Tuning a nanobody against a HEPN domain protein

The target is a HEPN domain-containing protein from Rhodothermales, possibly just one domain of it: MSETSKSGEDPTEALLQKANQALDDASYLLEDDRVEAAMNRAYYAAFHAARAALLTEGEEPTSHAGILSRFSYHFVRTGRISEEVGKVLARAETDRNRADYDAFSVFEIQAAEDLVGDVSQFIEAVGQVIKNHRE

The starting binder is a nanobody: QVQLQESGGGLVQPGGSLRLSCAASGSISSFLSAGWYRQDPGKGRELVALIFKSGSKKYAGSVKGRFTISRDNAKNTVYLEMSSLKPEDTAVYYCNAVERSRGTGYQSFWGQGTQVTVSS

The two are predicted to dock like this:
């Protein structure tokens, strides 16, 4: 059926929109003191932004480890995204694994606010990469 | 729509100090983050310093201990105090702020840049 096969959306923009929406959710959750939920949405935002950037290089890794590795290769090691900004992606995976593994993990609101700030800068850097690719 | 205006750049000798200011047209207390990037000729923009909504701060390794970021929420201004300046600090410095944008996630704002030149 032609309707089921039509390509009406730009996948890079769709992923970036998912990242932006997730970060917006994280900010609202944090204002409501929903610390763990906010951190989870921030991690989601970072990984979708990374996937959006990787699409500009024609890559679609299917695992978090693959996303981390290929993002570092294309953007961090090349200096297209600074190491300090890119570190959030590796930290997001580490923190997510710790939260999943350690049922008694407690996250401070300060750490969650810092994470949201770090992810906002990561999405900004990815946006610059996507904009430069399309120029 | 937030506008950012940098000031305080200029020519300074090595070892000198400068204070950069970034005045925002709206409230800065709601920013997810604000900070400073710099750009060398022929390179992309490099993070210098960030201040988060929480008040926490992050610095590039090359400036840690020499630069201090701060903000004044009443004046809607973000500052970068630069000391012990070196020739490699020569760059255009850009203020950046990110805030939540309704319906689409976030919105980023950049200033026009201010030149800092460190030379004898």
């Amino acid at each position: 059926m032609s309707e089921t096969s039509k390509s009406g959306e730009d996948p890079t923009e769709a992923l970036l929109q998912k990242a932006n929406q997730a970060l917006d959710d994280a900010s609202y959750l944090l204002e409501d003191d929903r610390v763990e939920a906010a951190m989870n949405r921030a991690y989601y935002a970072a990984f979708h932004a990374a996937r959006a950037a990787l699409l500009t290089e024609g890559e679609e890794p299917t695992s978090h480890a693959g996303i981390l590795s290929r993002f570092s290769y294309h953007f961090v090691r090349t200096g297209r995204i600074s190491e300090e900004v890119g570190k959030v992606l590796a930290r997001a995976e580490t923190d997510r694994n710790r939260a999943d593994y350690d049922a008694f993990s407690v996250f401070e609101i300060q750490a969650a606010e810092d994470l949201v700030g770090d992810v906002s800068q990561f999405i900004e850097a990815v946006g610059q990469v996507i904009k430069n690719h399309r120029e | 729509q937030v506008q950012l205006q940098e000031s305080g750049g200029g020519l300074v000798q090595p070892g000198g100090s400068l204070r950069l200011s970034c005045a925002a047209s709206g409230s800065i207390s709601s920013f997810l983050s604000a900070g400073w990037y710099r750009q060398d000729p022929g390179k992309g923009r490099e993070l210098v310093a960030l201040i988060f909504k929480s008040g926490s701060k992050k610095y590039a390794g090359s400036v840690k201990g020499r630069f201090t970021i701060s903000r004044d929420n009443a004046k809607n201004t973000v500052y970068l105090e630069m000391s012990s300046l070196k020739p490699e600090d020569t760059a255009v410095y850009y203020c950046n702020a990110v805030e939540r944008s309704r319906g689409t996630g976030y919105q980023s704002f950049w200033g026009q840049g201010t030149q800092v030149t460190v030379s004898s």

The site is mostly helical and rich in acidic residues. The nanobody's binding loops, CDR1 to CDR3, and parts of its framework meet target residues from Q110 to E124, while CDR3 also reaches those from N20 to E31. Numbering runs sequentially along each chain, without an antibody scheme. All structures and binding outcomes here are computed, not measured.

The first design changes S to K at position 33 in CDR1, where serine hydrogen-bonds to target S120 and Q121. Per the model, this probably lowers affinity sharply. No reliable bound structure emerges, but lysine may be too long for the space.

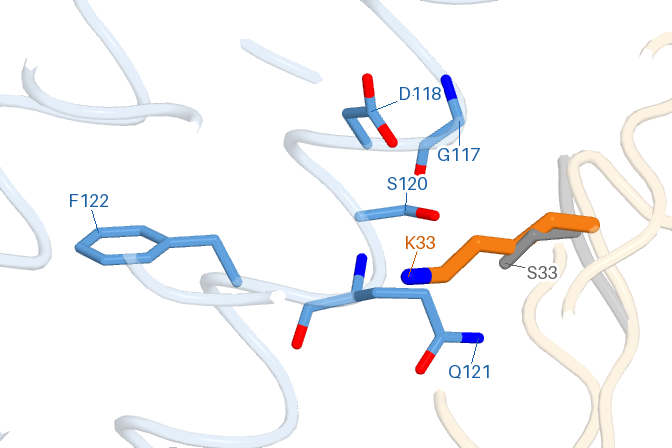
S to K at position 33, overlaid on the earlier pose, with the old side chain gray, the new one orange and target residues including S120 and Q121 blue. Here and below, any dashes link polar atoms that lie close in one sampled model; the discussion ignores those that don't recur across predictions.

Next comes Y to V at position 106 in CDR3. The tyrosine lies against target N20, L23, I123 and E124 and hydrogen-bonds to the target backbone. The mutation is predicted to improve binding greatly, and this design becomes the current lead. Valine nestles against target N20, L23 and D24, forming a backbone hydrogen bond with N20. Binder R100 and S101 also gain hydrogen bonds, suggesting that the smaller residue lets the loop settle better.

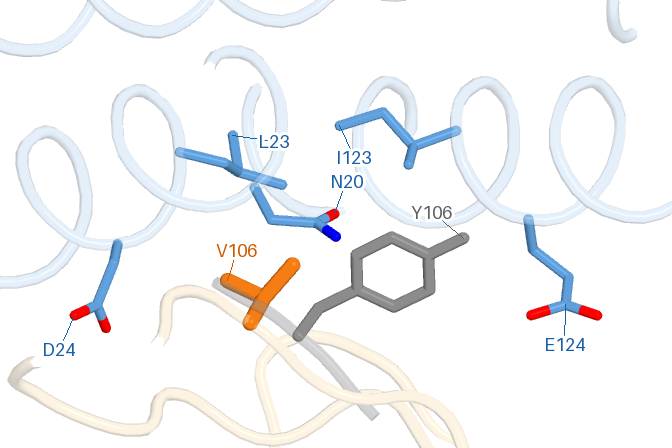
Y to V at position 106, beside target N20, L23 and D24.

One design pairs S to T at position 33 with K to Q at position 58 in CDR2. The serine bonds to target S120 and Q121, and the lysine forms salt bridges with E84 and D118. This variant is expected to bind far less tightly than the current lead. It cannot be placed reliably, and neither mutation can be singled out.

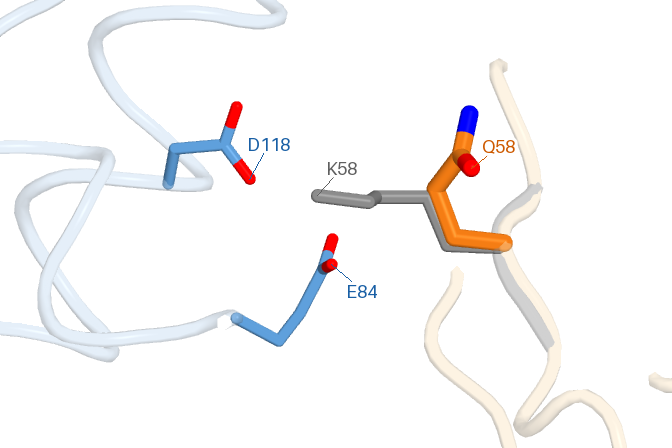
K to Q at position 58, overlaid on the earlier pose near target E84 and D118.

L to D at position 32 replaces a CDR1 leucine resting on target L23 and V116. Predicted binding is diminished. The aspartate hydrogen-bonds to target S120, but the nanobody shifts and its S33 loses its own bond there. A charge probably suits this hydrophobic patch poorly.

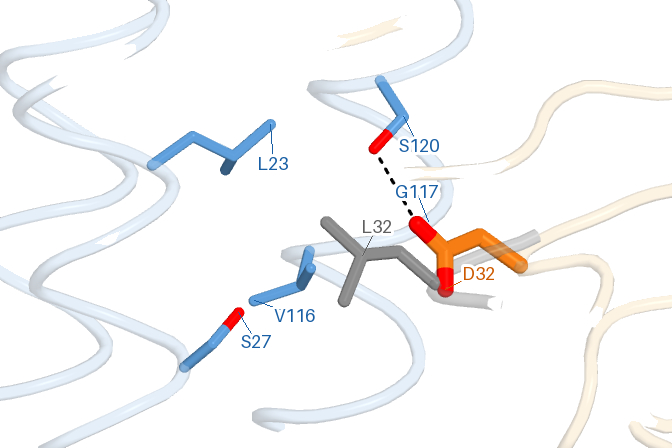
L to D at position 32, with target L23, V116 and S120.

Another design combines L to T at position 32 with S to T at position 101. The leucine touches target L23 and V116, while the CDR3 serine's backbone bonds to D24. The predicted call is much weaker binding. With no dependable structure, the contacts cannot explain why.

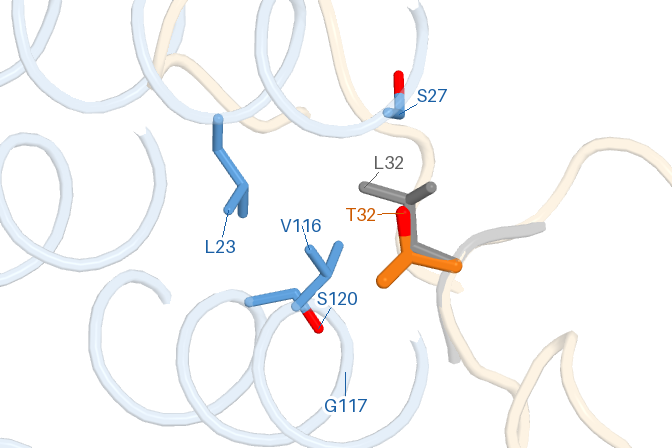
L to T at position 32, overlaid on the earlier pose near target L23 and V116.

R to Y at position 100 replaces a CDR3 arginine that contacts target S27 and forms a salt bridge with E31. Modelled affinity is improved, and the mutation joins V106 in the current lead. The tyrosine spreads across target D24, S27, Y28 and E31, while binder R102 gains a salt bridge with D32. Broad ring contact seems to be worth more here than the original charge pair.

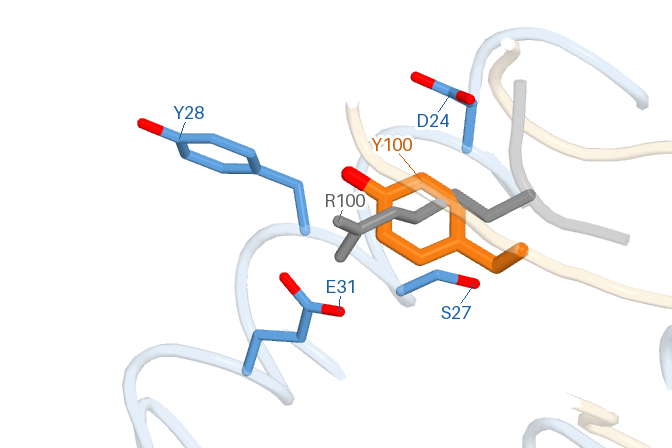
R to Y at position 100, against target D24, S27, Y28 and E31.

In CDR2, K to N at position 58 changes the lysine paired with target D118. The model says this probably cuts affinity steeply, and it finds no convincing bound arrangement. A short, neutral side chain cannot keep the salt bridge, which is a plausible cause.

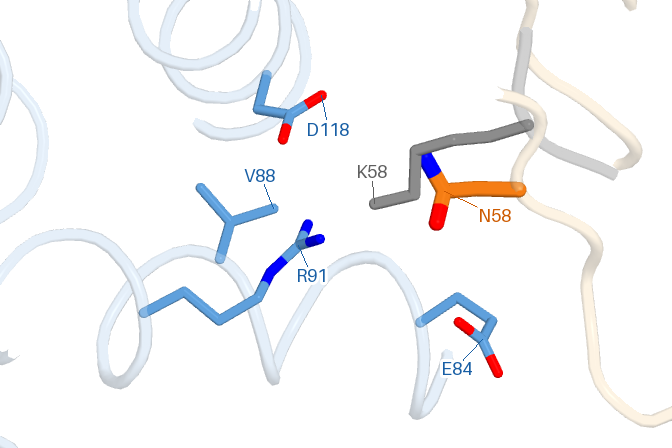
K to N at position 58, near target E84, R91 and D118.

S to Y at position 33 puts a ring where serine touches target G117 and bonds to S120 and Q121. This is predicted to impair binding. Tyrosine touches the same residues without those hydrogen bonds, and binder N96 and V98 lose contact with target Q121 and S120, respectively. Its bulk likely disturbs a snug polar network.

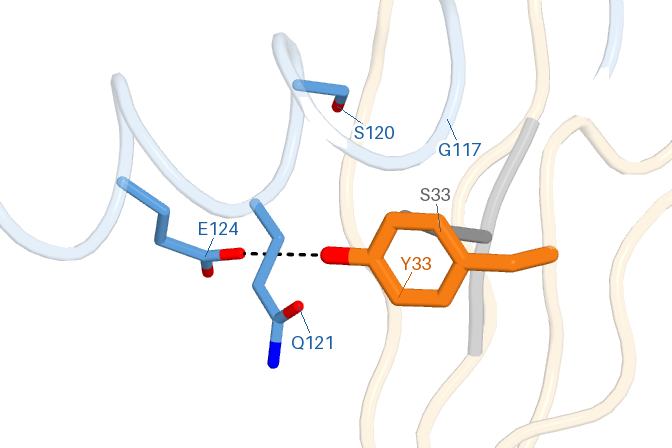
S to Y at position 33, with target G117, S120 and Q121.

Within CDR3, G to S at position 105 comes with S to W at position 108. The glycine only grazes target D24, and the serine hydrogen-bonds to E124. By prediction, the pair may well bind as tightly as the current lead, which stays in place. Binder S105 bonds to target D24 and W108 covers L23, S120, I123 and E124, but binder S33, Y100 and V106 each lose some packing. The gains and losses may cancel.

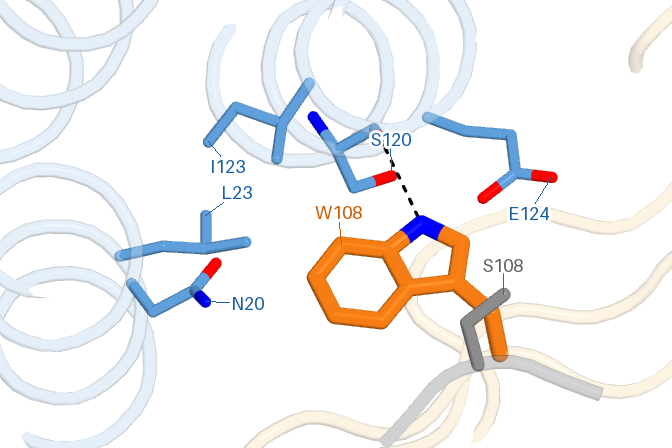
S to W at position 108, among target L23, S120, I123 and E124.

The next design makes F to L at position 52 and T to S at position 104. The CDR2 phenylalanine sits on target D114, G117 and D118, while the CDR3 threonine has no lasting contact. Computed binding is enhanced, and both mutations enter the current lead. Leucine keeps the same partners, and position 104 remains free. Elsewhere, binder L32 reaches target S120, and framework Y37 gains contacts with target A125 and Q128. A subtle reseating may be responsible, though neither mutation can take the credit alone.

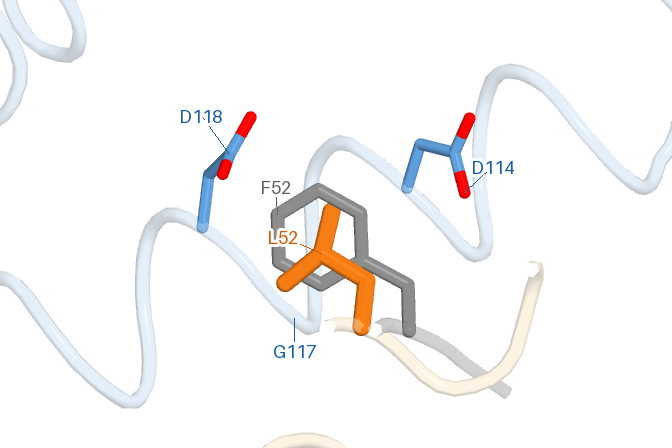
F to L at position 52, over target D114, G117 and D118.

S to Y at position 33 now appears alongside S to Y at position 108. The former serine bonds to target S120 and Q121, the latter to E124. The prediction is a large drop in binding. Binder Y33 packs without hydrogen bonds, Y108 bonds to target N20 instead of E124, and L32 and Y37 give up their recent gains. Together, the rings may disturb how the nanobody sits.

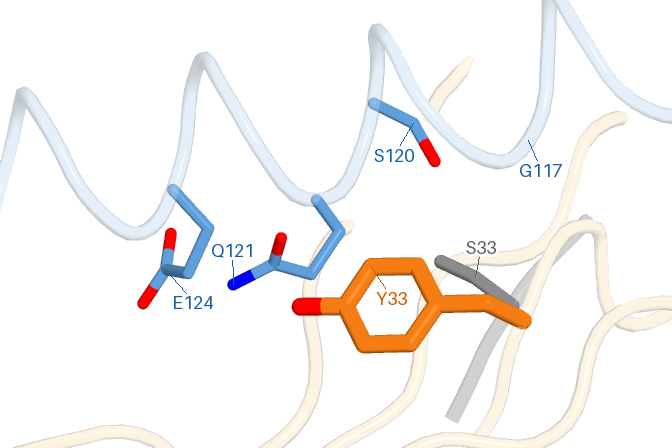
S to Y at position 33, facing target S120, Q121 and E124.

S to Y at position 33 is then made alone in the current lead, replacing the same serine bonded to target S120 and Q121. Expected affinity is reduced. Those bonds again disappear, as do binder Y37's newer contacts. The loss is milder than with the pair, suggesting that Y108 adds a cost of its own in that combination.

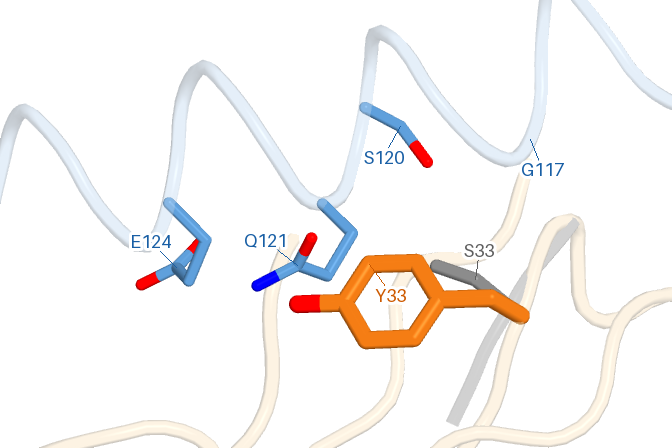
S to Y at position 33, next to target G117, S120 and Q121.

K to R at position 58 swaps a lysine that touches target E84, pairs with D118 and lies near the similarly charged R91. Per the model, this probably does not alter affinity, and the current lead keeps lysine. Arginine preserves all these interactions. Set beside the asparagine result, this points to a long, positive side chain as the requirement.

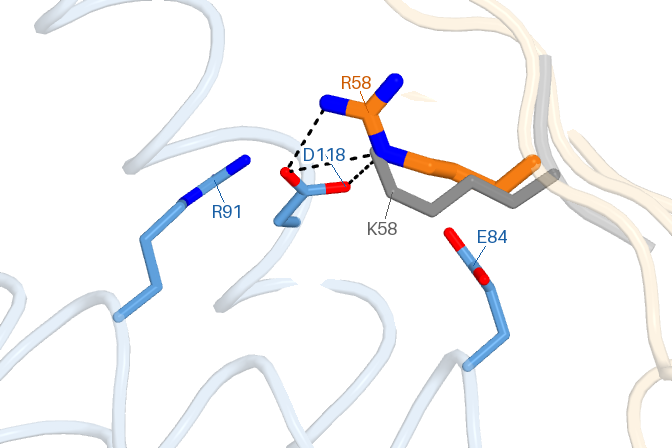
K to R at position 58, with target E84, R91 and D118.

V to S at position 98 changes a CDR3 valine lying against target S120 and E124. This probably impairs binding, the model suggests. Serine hydrogen-bonds to target S120, but the valine's packing is gone, and binder L32 and Y37 lose contacts. Filling this space appears to matter more than adding a polar bond.

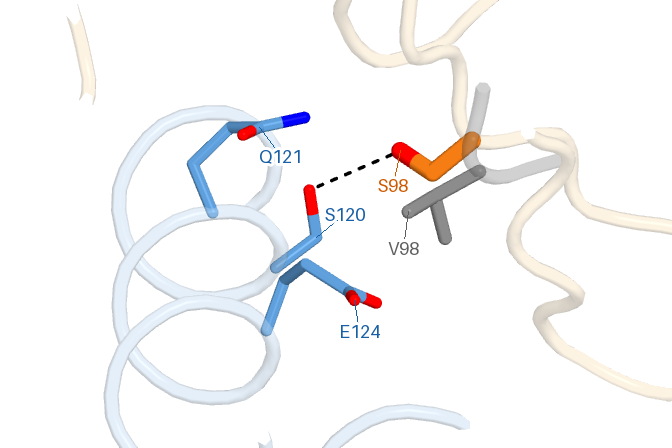
V to S at position 98, beside target S120, Q121 and E124.

S to K at position 54 is combined with V to H at position 98. The CDR2 serine touches target Q110 and bonds to D114, while the valine rests on S120 and E124. The variant is predicted to bind far less tightly than the current lead. No trustworthy structure results; either larger side chain could crowd the interface.

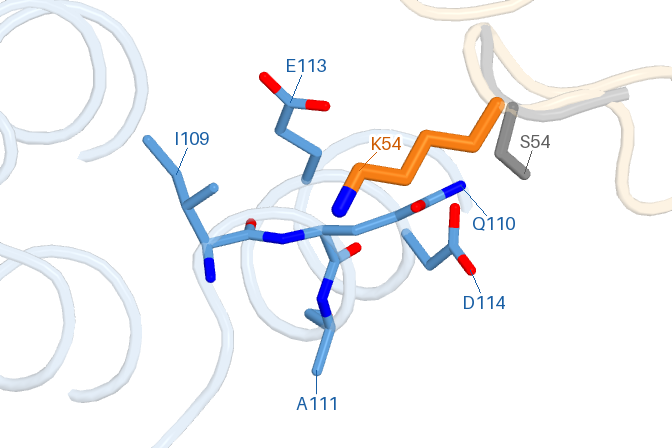
S to K at position 54, overlaid on the earlier pose near target Q110, E113 and D114.

Y to T at position 100 exchanges the ring lying across target S27, Y28 and E31 for a small side chain. Predicted binding is greatly diminished. Threonine reaches only S27, and binder Y37 and G44 lose hydrogen bonds. It is probably too small to cover this surface.

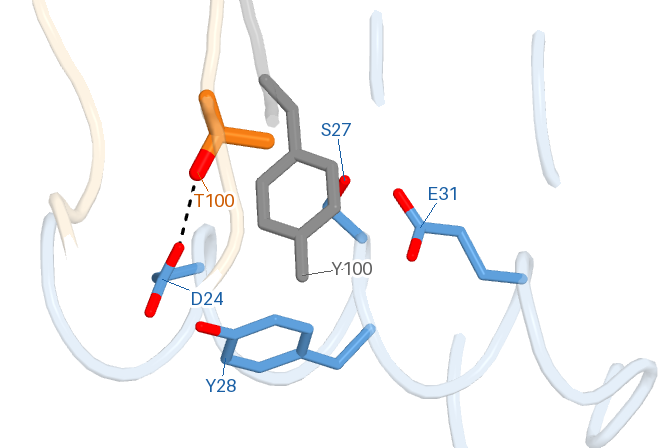
Y to T at position 100, with target S27, Y28 and E31.

The best design overall carries Y to V at position 106, R to Y at position 100, F to L at position 52 and T to S at position 104. Its interface is modelled with confidence, and it is predicted to bind far better than the starting nanobody.

Its sequence is: QVQLQESGGGLVQPGGSLRLSCAASGSISSFLSAGWYRQDPGKGRELVALILKSGSKKYAGSVKGRFTISRDNAKNTVYLEMSSLKPEDTAVYYCNAVEYSRGSGVQSFWGQGTQVTVSS

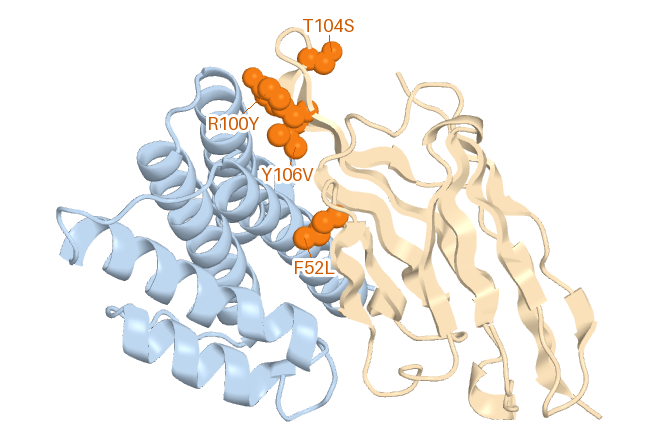
The whole final complex, with the target pale blue, the binder pale orange and side chains that differ from the start as orange spheres.

Against this target, the predictions favor a close fit around its S120 and Q121. The binder does best with a small hydrogen-bonding serine at position 33 and hydrophobic side chains at 32 and 98, while its Y37 and N96, never varied, also bond to Q121. Position 58 calls for lysine or arginine to reach target D118. In CDR3, the favored pairing is a broad aromatic ring at 100, over target S27, Y28 and E31, and a compact valine at 106, beside L23 and D24. Leucine at 52 and serine at 104 are supported only as a pair.

The predictions argue against bulk at position 33, aspartate at 32, a short neutral residue at 58, serine at 98 and a small side chain at 100. A new hydrogen bond should also be weighed against the packing it replaces, since at positions 32 and 98 that trade comes with weaker predicted binding.